# Designing a minibinder against Para-Rep C1

The target is Para-Rep C1, a CRESS-DNA virus Rep endonuclease domain from Faba bean necrotic yellows C1 alphasatellite.

Target sequence: MACSNWVFTRNFQGALPLLSFDERVQYAVWQHERGTHDHIQGVIQLKKKARFSTVKEIIGGNPHVEKMKGTIEEASAYVQKEETRVAGPWSYGDL

Starting binder: SVSAEARRMLREARAEARRTGRSIADVFNDRAAALMEAFEETGDPRLERLHRRLSRRYHIEVNGDPTYATLDDPDDDQ

Folding the sequences together gives this model.
């Protein structure tokens, strides 16, 4: 079930978590959103396919992760929508 | 149906969160992770569909983001 492209949600209370990534990550974009609760919504593209547990470790904070169904471009646009944005977007790397 | 099972799983996660005082996000993520582990172990496509449907309901019903569905094919398993 290894995959390189993932969508993630990291719920939090209090201070906004600061995400940082390393050489395993090709690209990521995320933003702080608030619907009913505060969360970070993001996409992450790894350089190599990985299992979901590795993806959760890379992101931190017990995130919910899902395999990406659409293109990275579609998912990146979704993550950067203004409808629910509180802060961001932020990015790492490039496509 | 996968949709009915996903609804039941979210109800159960909410009930556990209320009973234990844990956040719904933590309970949901633990249960969703168990589904993904089972899918990785078995390759059963029903488990992957269930995980996707459960995730969609969580984003809409718990996070309050109805636009999440635009990234996913709806699972119409009536």
């Amino acid at each position: 079930m290894a995959c390189s492209n993932w969508v993630f949600t990291r719920n939090f209370q209090g201070a906004l978590p600061l995400l940082s990534f390393d050489e395993r990550v090709q690209y990521a974009v995320w933003q702080h959103e608030r619907g009913t609760h505060d969360h970070i919504q993001g996409v992450i593209q790894l350089k190599k396919k990985a299992r979901f547990s590795t993806v959760k470790e890379i992101i931190g904070g017990n995130p919910h992760v899902e395999k990406m169904k659409g293109t990275i471009e579609e998912a990146s646009a979704y993550v950067q929508k203004e409808e629910t944005r509180v802060a961001g977007p932020w990015s790492y790397g490039d496509l | 149906s996968v949709s009915a099972e996903a609804r039941r799983m979210l109800r159960e996660a909410r009930a556990e969160a209320r009973r234990t005082g844990r956040s719904i996000a933590d309970v949901f993520n633990d249960r969703a992770a168990a589904l993904m582990e089972a899918f990785e172990e078995t390759g059963d496509p029903r488990l992957e569909r269930l995980h996707r449907r459960l995730s969609r309901r969580y984003h809409i019903e718990v996070n309050g983001d109805p636009t999440y569905a635009t990234l996913d094919d709806p699972d119409d398993d009536q």

All structures and binding effects here are computed, not measured, and may be mistaken.

## Variant 1: Phe28Met, His59Phe, Asn63Ala, Thr67Gly

The starting binder is the first template, the best design so far. Its Phe28 (helix 2) touches target His64, His59 and Asn63 (helix 3) reach target Thr9, Glu66, Thr36 and His39, and loop Thr67 grazes target Tyr78 and Lys81. What happens when all four change?

Prediction: Computed binding is essentially unchanged, and the template stays. Met28 loses contact, Phe59 meets target Tyr78, and Ala63 and Gly67 only skim the surface. Gains and losses may cancel.

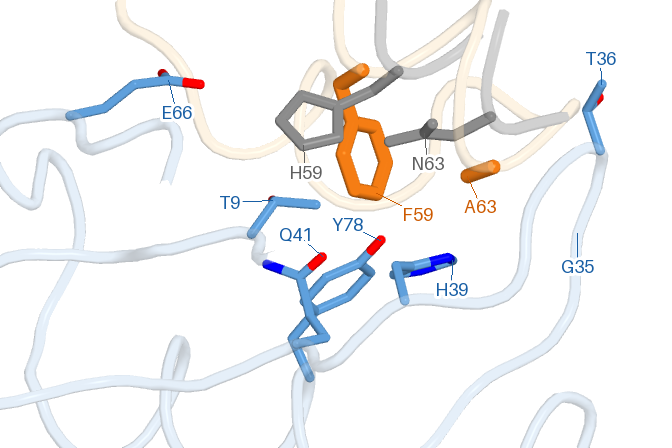
Asn63Ala and His59Phe (old side chains gray, new orange) near target Thr36, His39 and Tyr78 (blue). In every panel, a dashed line is a polar contact in that particular model; the text follows the consensus of the predictions, so the two can differ.

## Variant 2: Val62Ser

Binder Val62, late in helix 3, makes a backbone hydrogen bond with target Thr36. What does a small polar residue do here?

Prediction: The variant is predicted to bind more tightly and becomes the template. Ser62 bonds backbone to backbone with target Thr36, while binder Pro66 and Thr67 gain hydrogen bonds to target Tyr78 and Glu66. The benefit may come from this loop resettling.

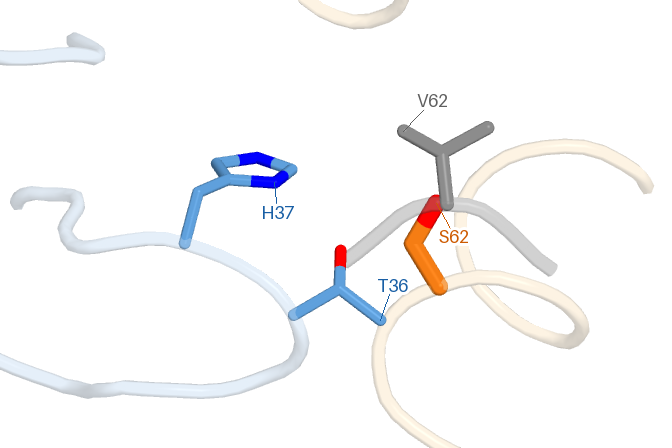
Val62Ser beside target Thr36 and His37.

## Variant 3: Ala33Val, Met36Tyr, Tyr58Lys, Asn63Gln

Binder Ala33 and Met36 (helix 2) rest against target Phe52. In helix 3, Tyr58 has no lasting partner and Asn63 touches target His39. How does replacing them fare?

Prediction: The variant underperforms badly in silico. It cannot be placed reliably on the target, so no contacts explain the loss.

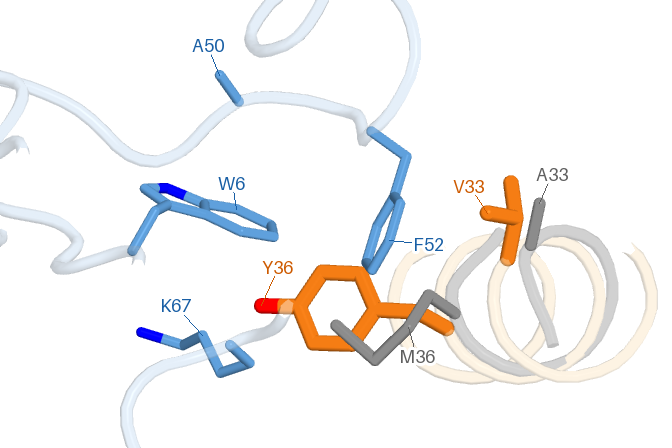
Met36Tyr and Ala33Val near target Trp6 and Phe52, with the old binder overlaid on the new pose.

## Variant 4: His51Phe

Binder His51, in helix 3, brushes target His64, Val65 and Glu66. How does a nonpolar ring compare?

Prediction: It probably underperforms in silico. Phe51 packs against target Phe52, His64 and Glu66, but binder Glu40 loses its hold on target Phe52, possibly a poor trade.

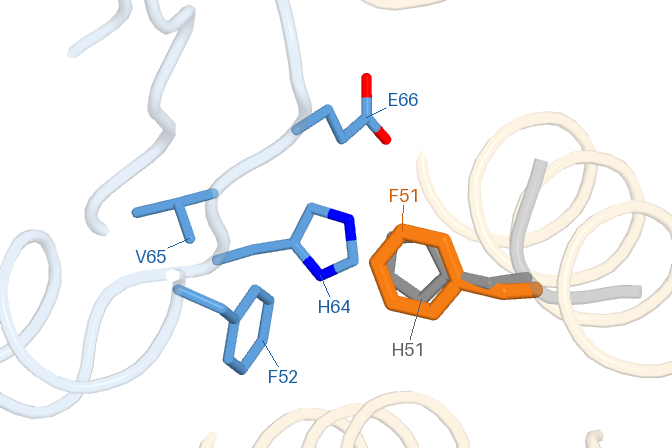
His51Phe with target Phe52, His64, Val65 and Glu66.

## Variant 5: Ser62Tyr

Binder Ser62 meets target Thr36 through its backbone. What if its side chain becomes large and aromatic?

Prediction: Modelled binding holds level, and Ser62 stays. Tyr62 lies against target His37 with a backbone hydrogen bond, perhaps offsetting the bonds lost by binder Pro66 and Thr67.

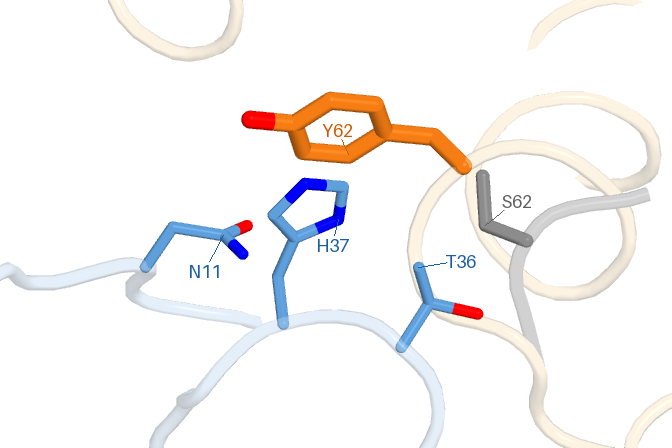
Ser62Tyr near target Asn11, Thr36 and His37.

## Variant 6: Arg52Leu

Binder Arg52, in helix 3, lies against target Lys69, although both are positive. What follows from removing the binder's charge?

Prediction: The mutation is predicted to weaken binding greatly. Leu52 finds no stable partner, and binder Asp73 loses its salt bridge to target Lys69. Arginine may help position the binder's acidic tail.

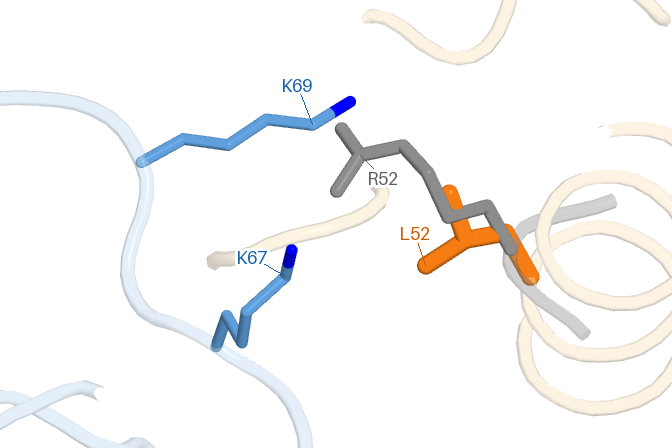
Arg52Leu near target Lys67 and Lys69.

## Variant 7: Ala33Trp, Arg52Glu, Asn63Gln, Thr70Pro

Binder Ala33, Arg52 and Asn63 touch target Phe52, Lys69 and His39 respectively, while loop Thr70 grazes target Glu66. What does this set, including a charge reversal, do?

Prediction: The variant is predicted to bind far more weakly. Trp33 spreads over target Phe52, Lys56 and Val65, Glu52 pairs with target Lys69, Gln63 bonds to target His39 and Gln41, and Pro70 makes little contact. However, the binder shifts, which may cost more than these contacts return. No single mutation can be blamed.

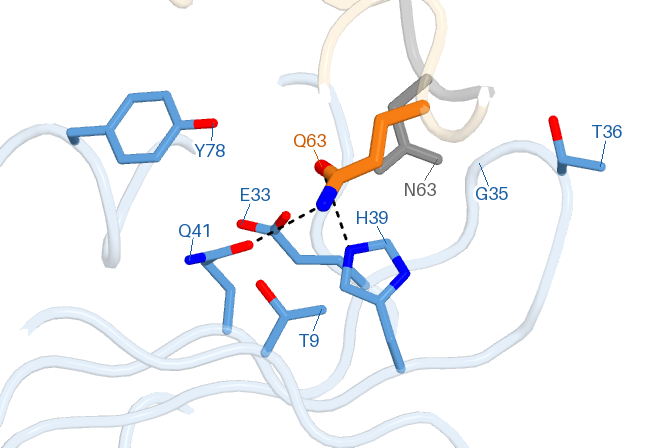
Asn63Gln with target Thr36, His39 and Gln41.

## Variant 8: Ser23Pro, Tyr58Phe, Ser62Val, Asp65Gln

Binder Ser23, in a loop, and Tyr58 lack lasting contacts. Ser62 bonds to target Thr36, and loop Asp65 skims target Tyr78. How do these mutations perform together?

Prediction: The variant outperforms the template in silico and replaces it. Gln65 hydrogen-bonds to target Glu33, Val62 rests on target His37, Phe58 grazes target Asn11, and Pro23 stays off the interface. A neutral amide plausibly suits the acidic Glu33 better than aspartate does, though its effect is not isolated.

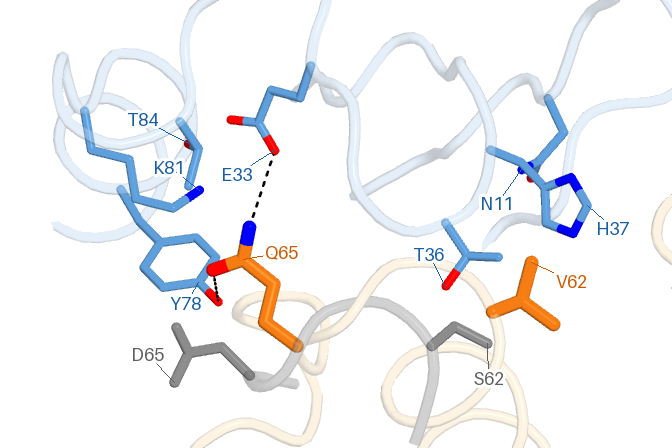
Ser62Val and Asp65Gln near target Glu33, Thr36, His37 and Tyr78.

## Variant 9: His59Asn

Binder His59 hydrogen-bonds to target Thr9 and touches target His64, both on strands. What does a smaller polar side chain change?

Prediction: It is predicted to strengthen binding slightly and joins the template. Asn59 bonds to target Glu66, and binder Thr67 now reaches target Val7. The compact amide may let the loop sit closer.

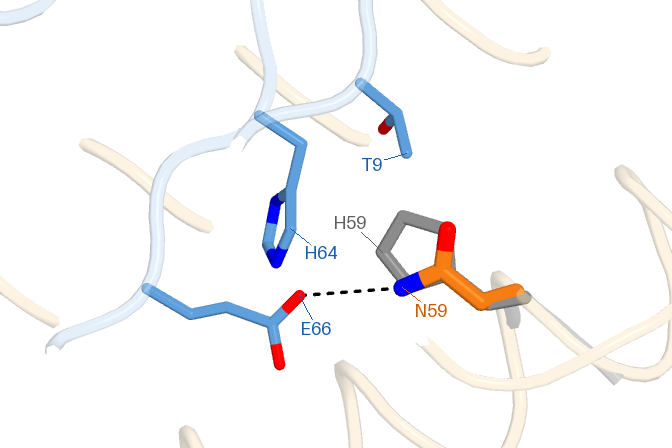
His59Asn with target Thr9, His64 and Glu66.

## Variant 10: Met36Phe, Phe58Lys, Asn63Thr, Ala69Asp

Binder Met36 touches target Phe52, Phe58 brushes target Asn11, Asn63 bonds to that same asparagine, and loop Ala69 sits on target Glu66. What comes of changing them together?

Prediction: The variant is predicted to bind more weakly. Phe36 adds contact with target Trp6, and Thr63 bonds to target Thr36 instead. Lys58 engages target His64 as binder Phe28, Asn29 and Ser55 lose contacts there, and Asp69 sits near the negative target Glu66. Either disturbance could contribute.

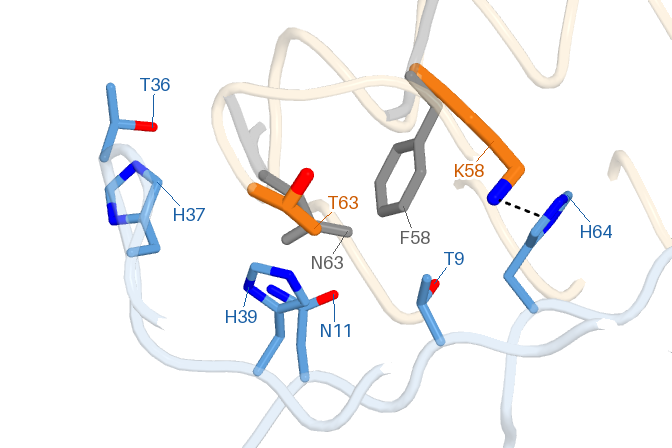
Asn63Thr and Phe58Lys near target Asn11, Thr36, His39 and His64.

## Variant 11: Leu71Phe

Binder loop residue Leu71 leans on Tyr78 in a target helix. How does an aromatic replacement fare?

Prediction: It underperforms in silico. Phe71 hardly reaches target Tyr78, suggesting that the rigid ring fits this spot less well.

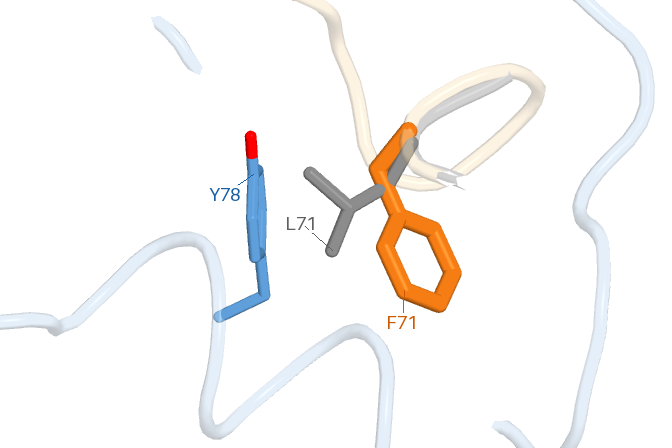
Leu71Phe beside target Tyr78.

## Variant 12: Asn63Asp

Binder Asn63 bonds to target Asn11 and touches target His39. Does a negative charge matter here?

Prediction: Expected binding is about the same, and Asn63 stays. Asp63 keeps both contacts, probably because its shape is so similar.

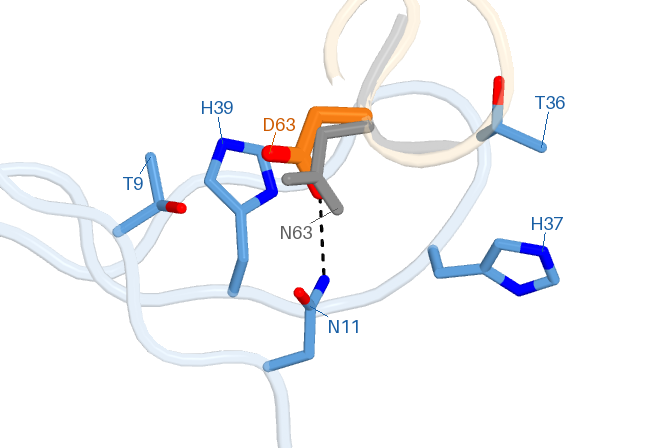
Asn63Asp with target Asn11, Thr36 and His39.

## Variant 13: Asn59Arg

Binder Asn59 hydrogen-bonds to target Glu66. What happens with a long, positive side chain?

Prediction: The mutation is predicted to weaken binding sharply. Arg59 forms a salt bridge with target Glu66, but binder Val62 leaves target His37, and binder Asp30 loses its bond to target Asn62. Arginine may be too long to fit without displacing other contacts.

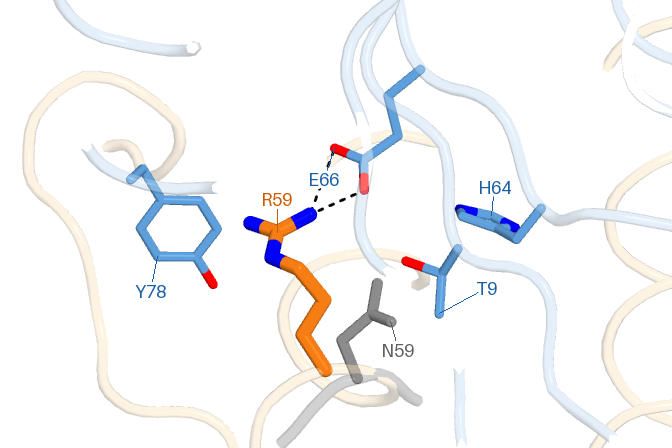
Asn59Arg near target Thr9, His64, Glu66 and Tyr78.

## Variant 14: Glu5Arg, Glu48Tyr, Gln65Ser, Leu71Ala

Binder Glu5 (helix 1) has no stable contact, and Glu48 (helix 3) grazes target Lys67. Gln65 bonds to target Glu33, and Leu71 touches target Tyr78. What is the combined effect of replacing them?

Prediction: The variant underperforms slightly in silico. Arg5 and Tyr48 add no contacts, and Ala71 still meets target Tyr78. Ser65 loses the bond to target Glu33, a possible cause.

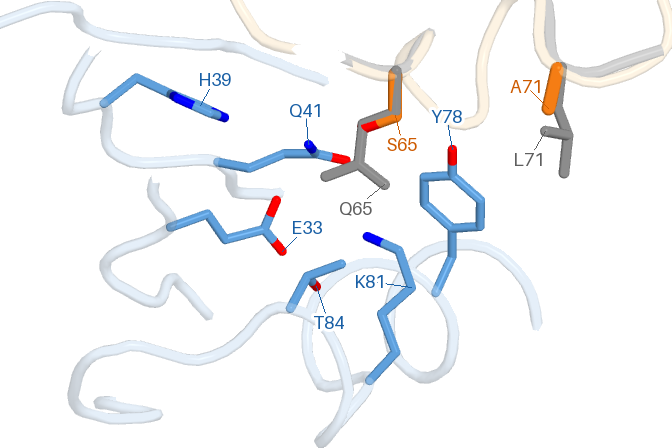
Gln65Ser and Leu71Ala near target Glu33, Gln41 and Tyr78.

## Variant 15: Phe39Asp, Glu40Trp, His51Trp, Ser55Thr

In binder helix 2, Phe39 lacks a partner and Glu40 bonds to the backbone of target Phe52. In helix 3, His51 skims target His64 and Ser55 bonds to it. How does the interface respond to these mutations?

Prediction: The variant is predicted to bind much more weakly. Trp40 covers the target's N-terminus and Phe52, while Asp39 and Trp51 make little or no contact. Neither Trp40 nor Thr55 keeps its predecessor's hydrogen bond, and the added bulk may unseat helix 2.

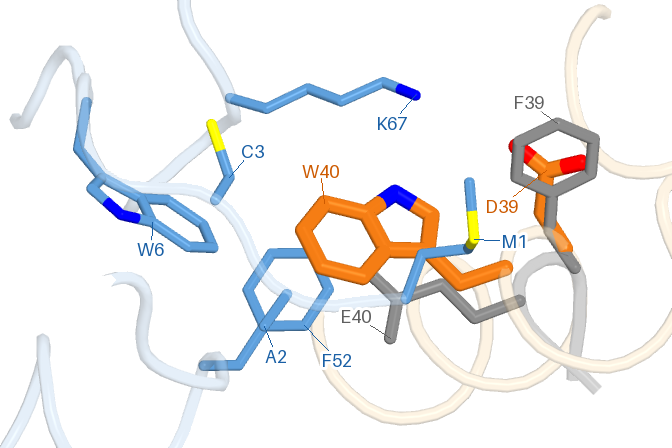
Glu40Trp and Phe39Asp near target Met1, Trp6 and Phe52, with the old binder overlaid on the new pose.

## The best design: Ser23Pro, Tyr58Phe, His59Asn, Asp65Gln

Variant 9 is the overall best and far outperforms the starting binder in silico. Its position 62 is back to valine.

Final binder: SVSAEARRMLREARAEARRTGRPIADVFNDRAAALMEAFEETGDPRLERLHRRLSRRFNIEVNGQPTYATLDDPDDDQ

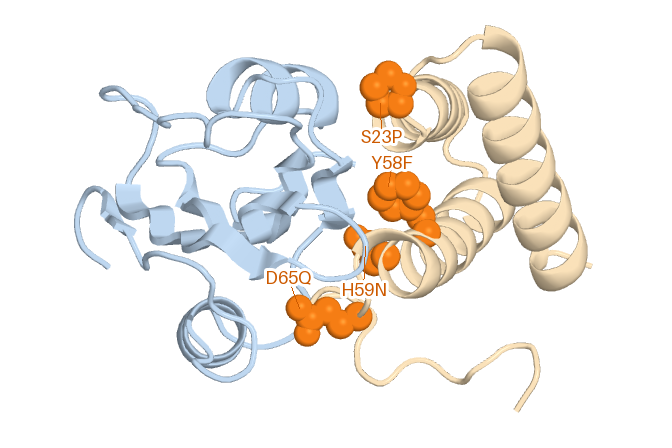
The final complex, with the target pale blue, the binder pale orange and side chains that differ from the start as orange spheres.

## What the predictions favor

The predictions favor binder Ala33, Met36 and Glu40 around target Phe52, and binder Phe28, Asn29 and Ser55 around target His64, though none of these is varied alone. Along helix 3, they prefer arginine at 52, a compact hydrogen-bonding residue at 59 facing target Glu66, and asparagine or aspartate at 63 facing target Asn11. Binder position 62 accepts several sizes. In the following loop, they favor leucine over phenylalanine at 71 against target Tyr78, and possibly a neutral amide at 65 that reaches target Glu33.

They argue against arginine at binder position 59, leucine at 52, probably phenylalanine at 51, and combinations that add bulk around target Phe52. In these models, a new salt bridge or broader packing often fails to pay when existing contacts are lost.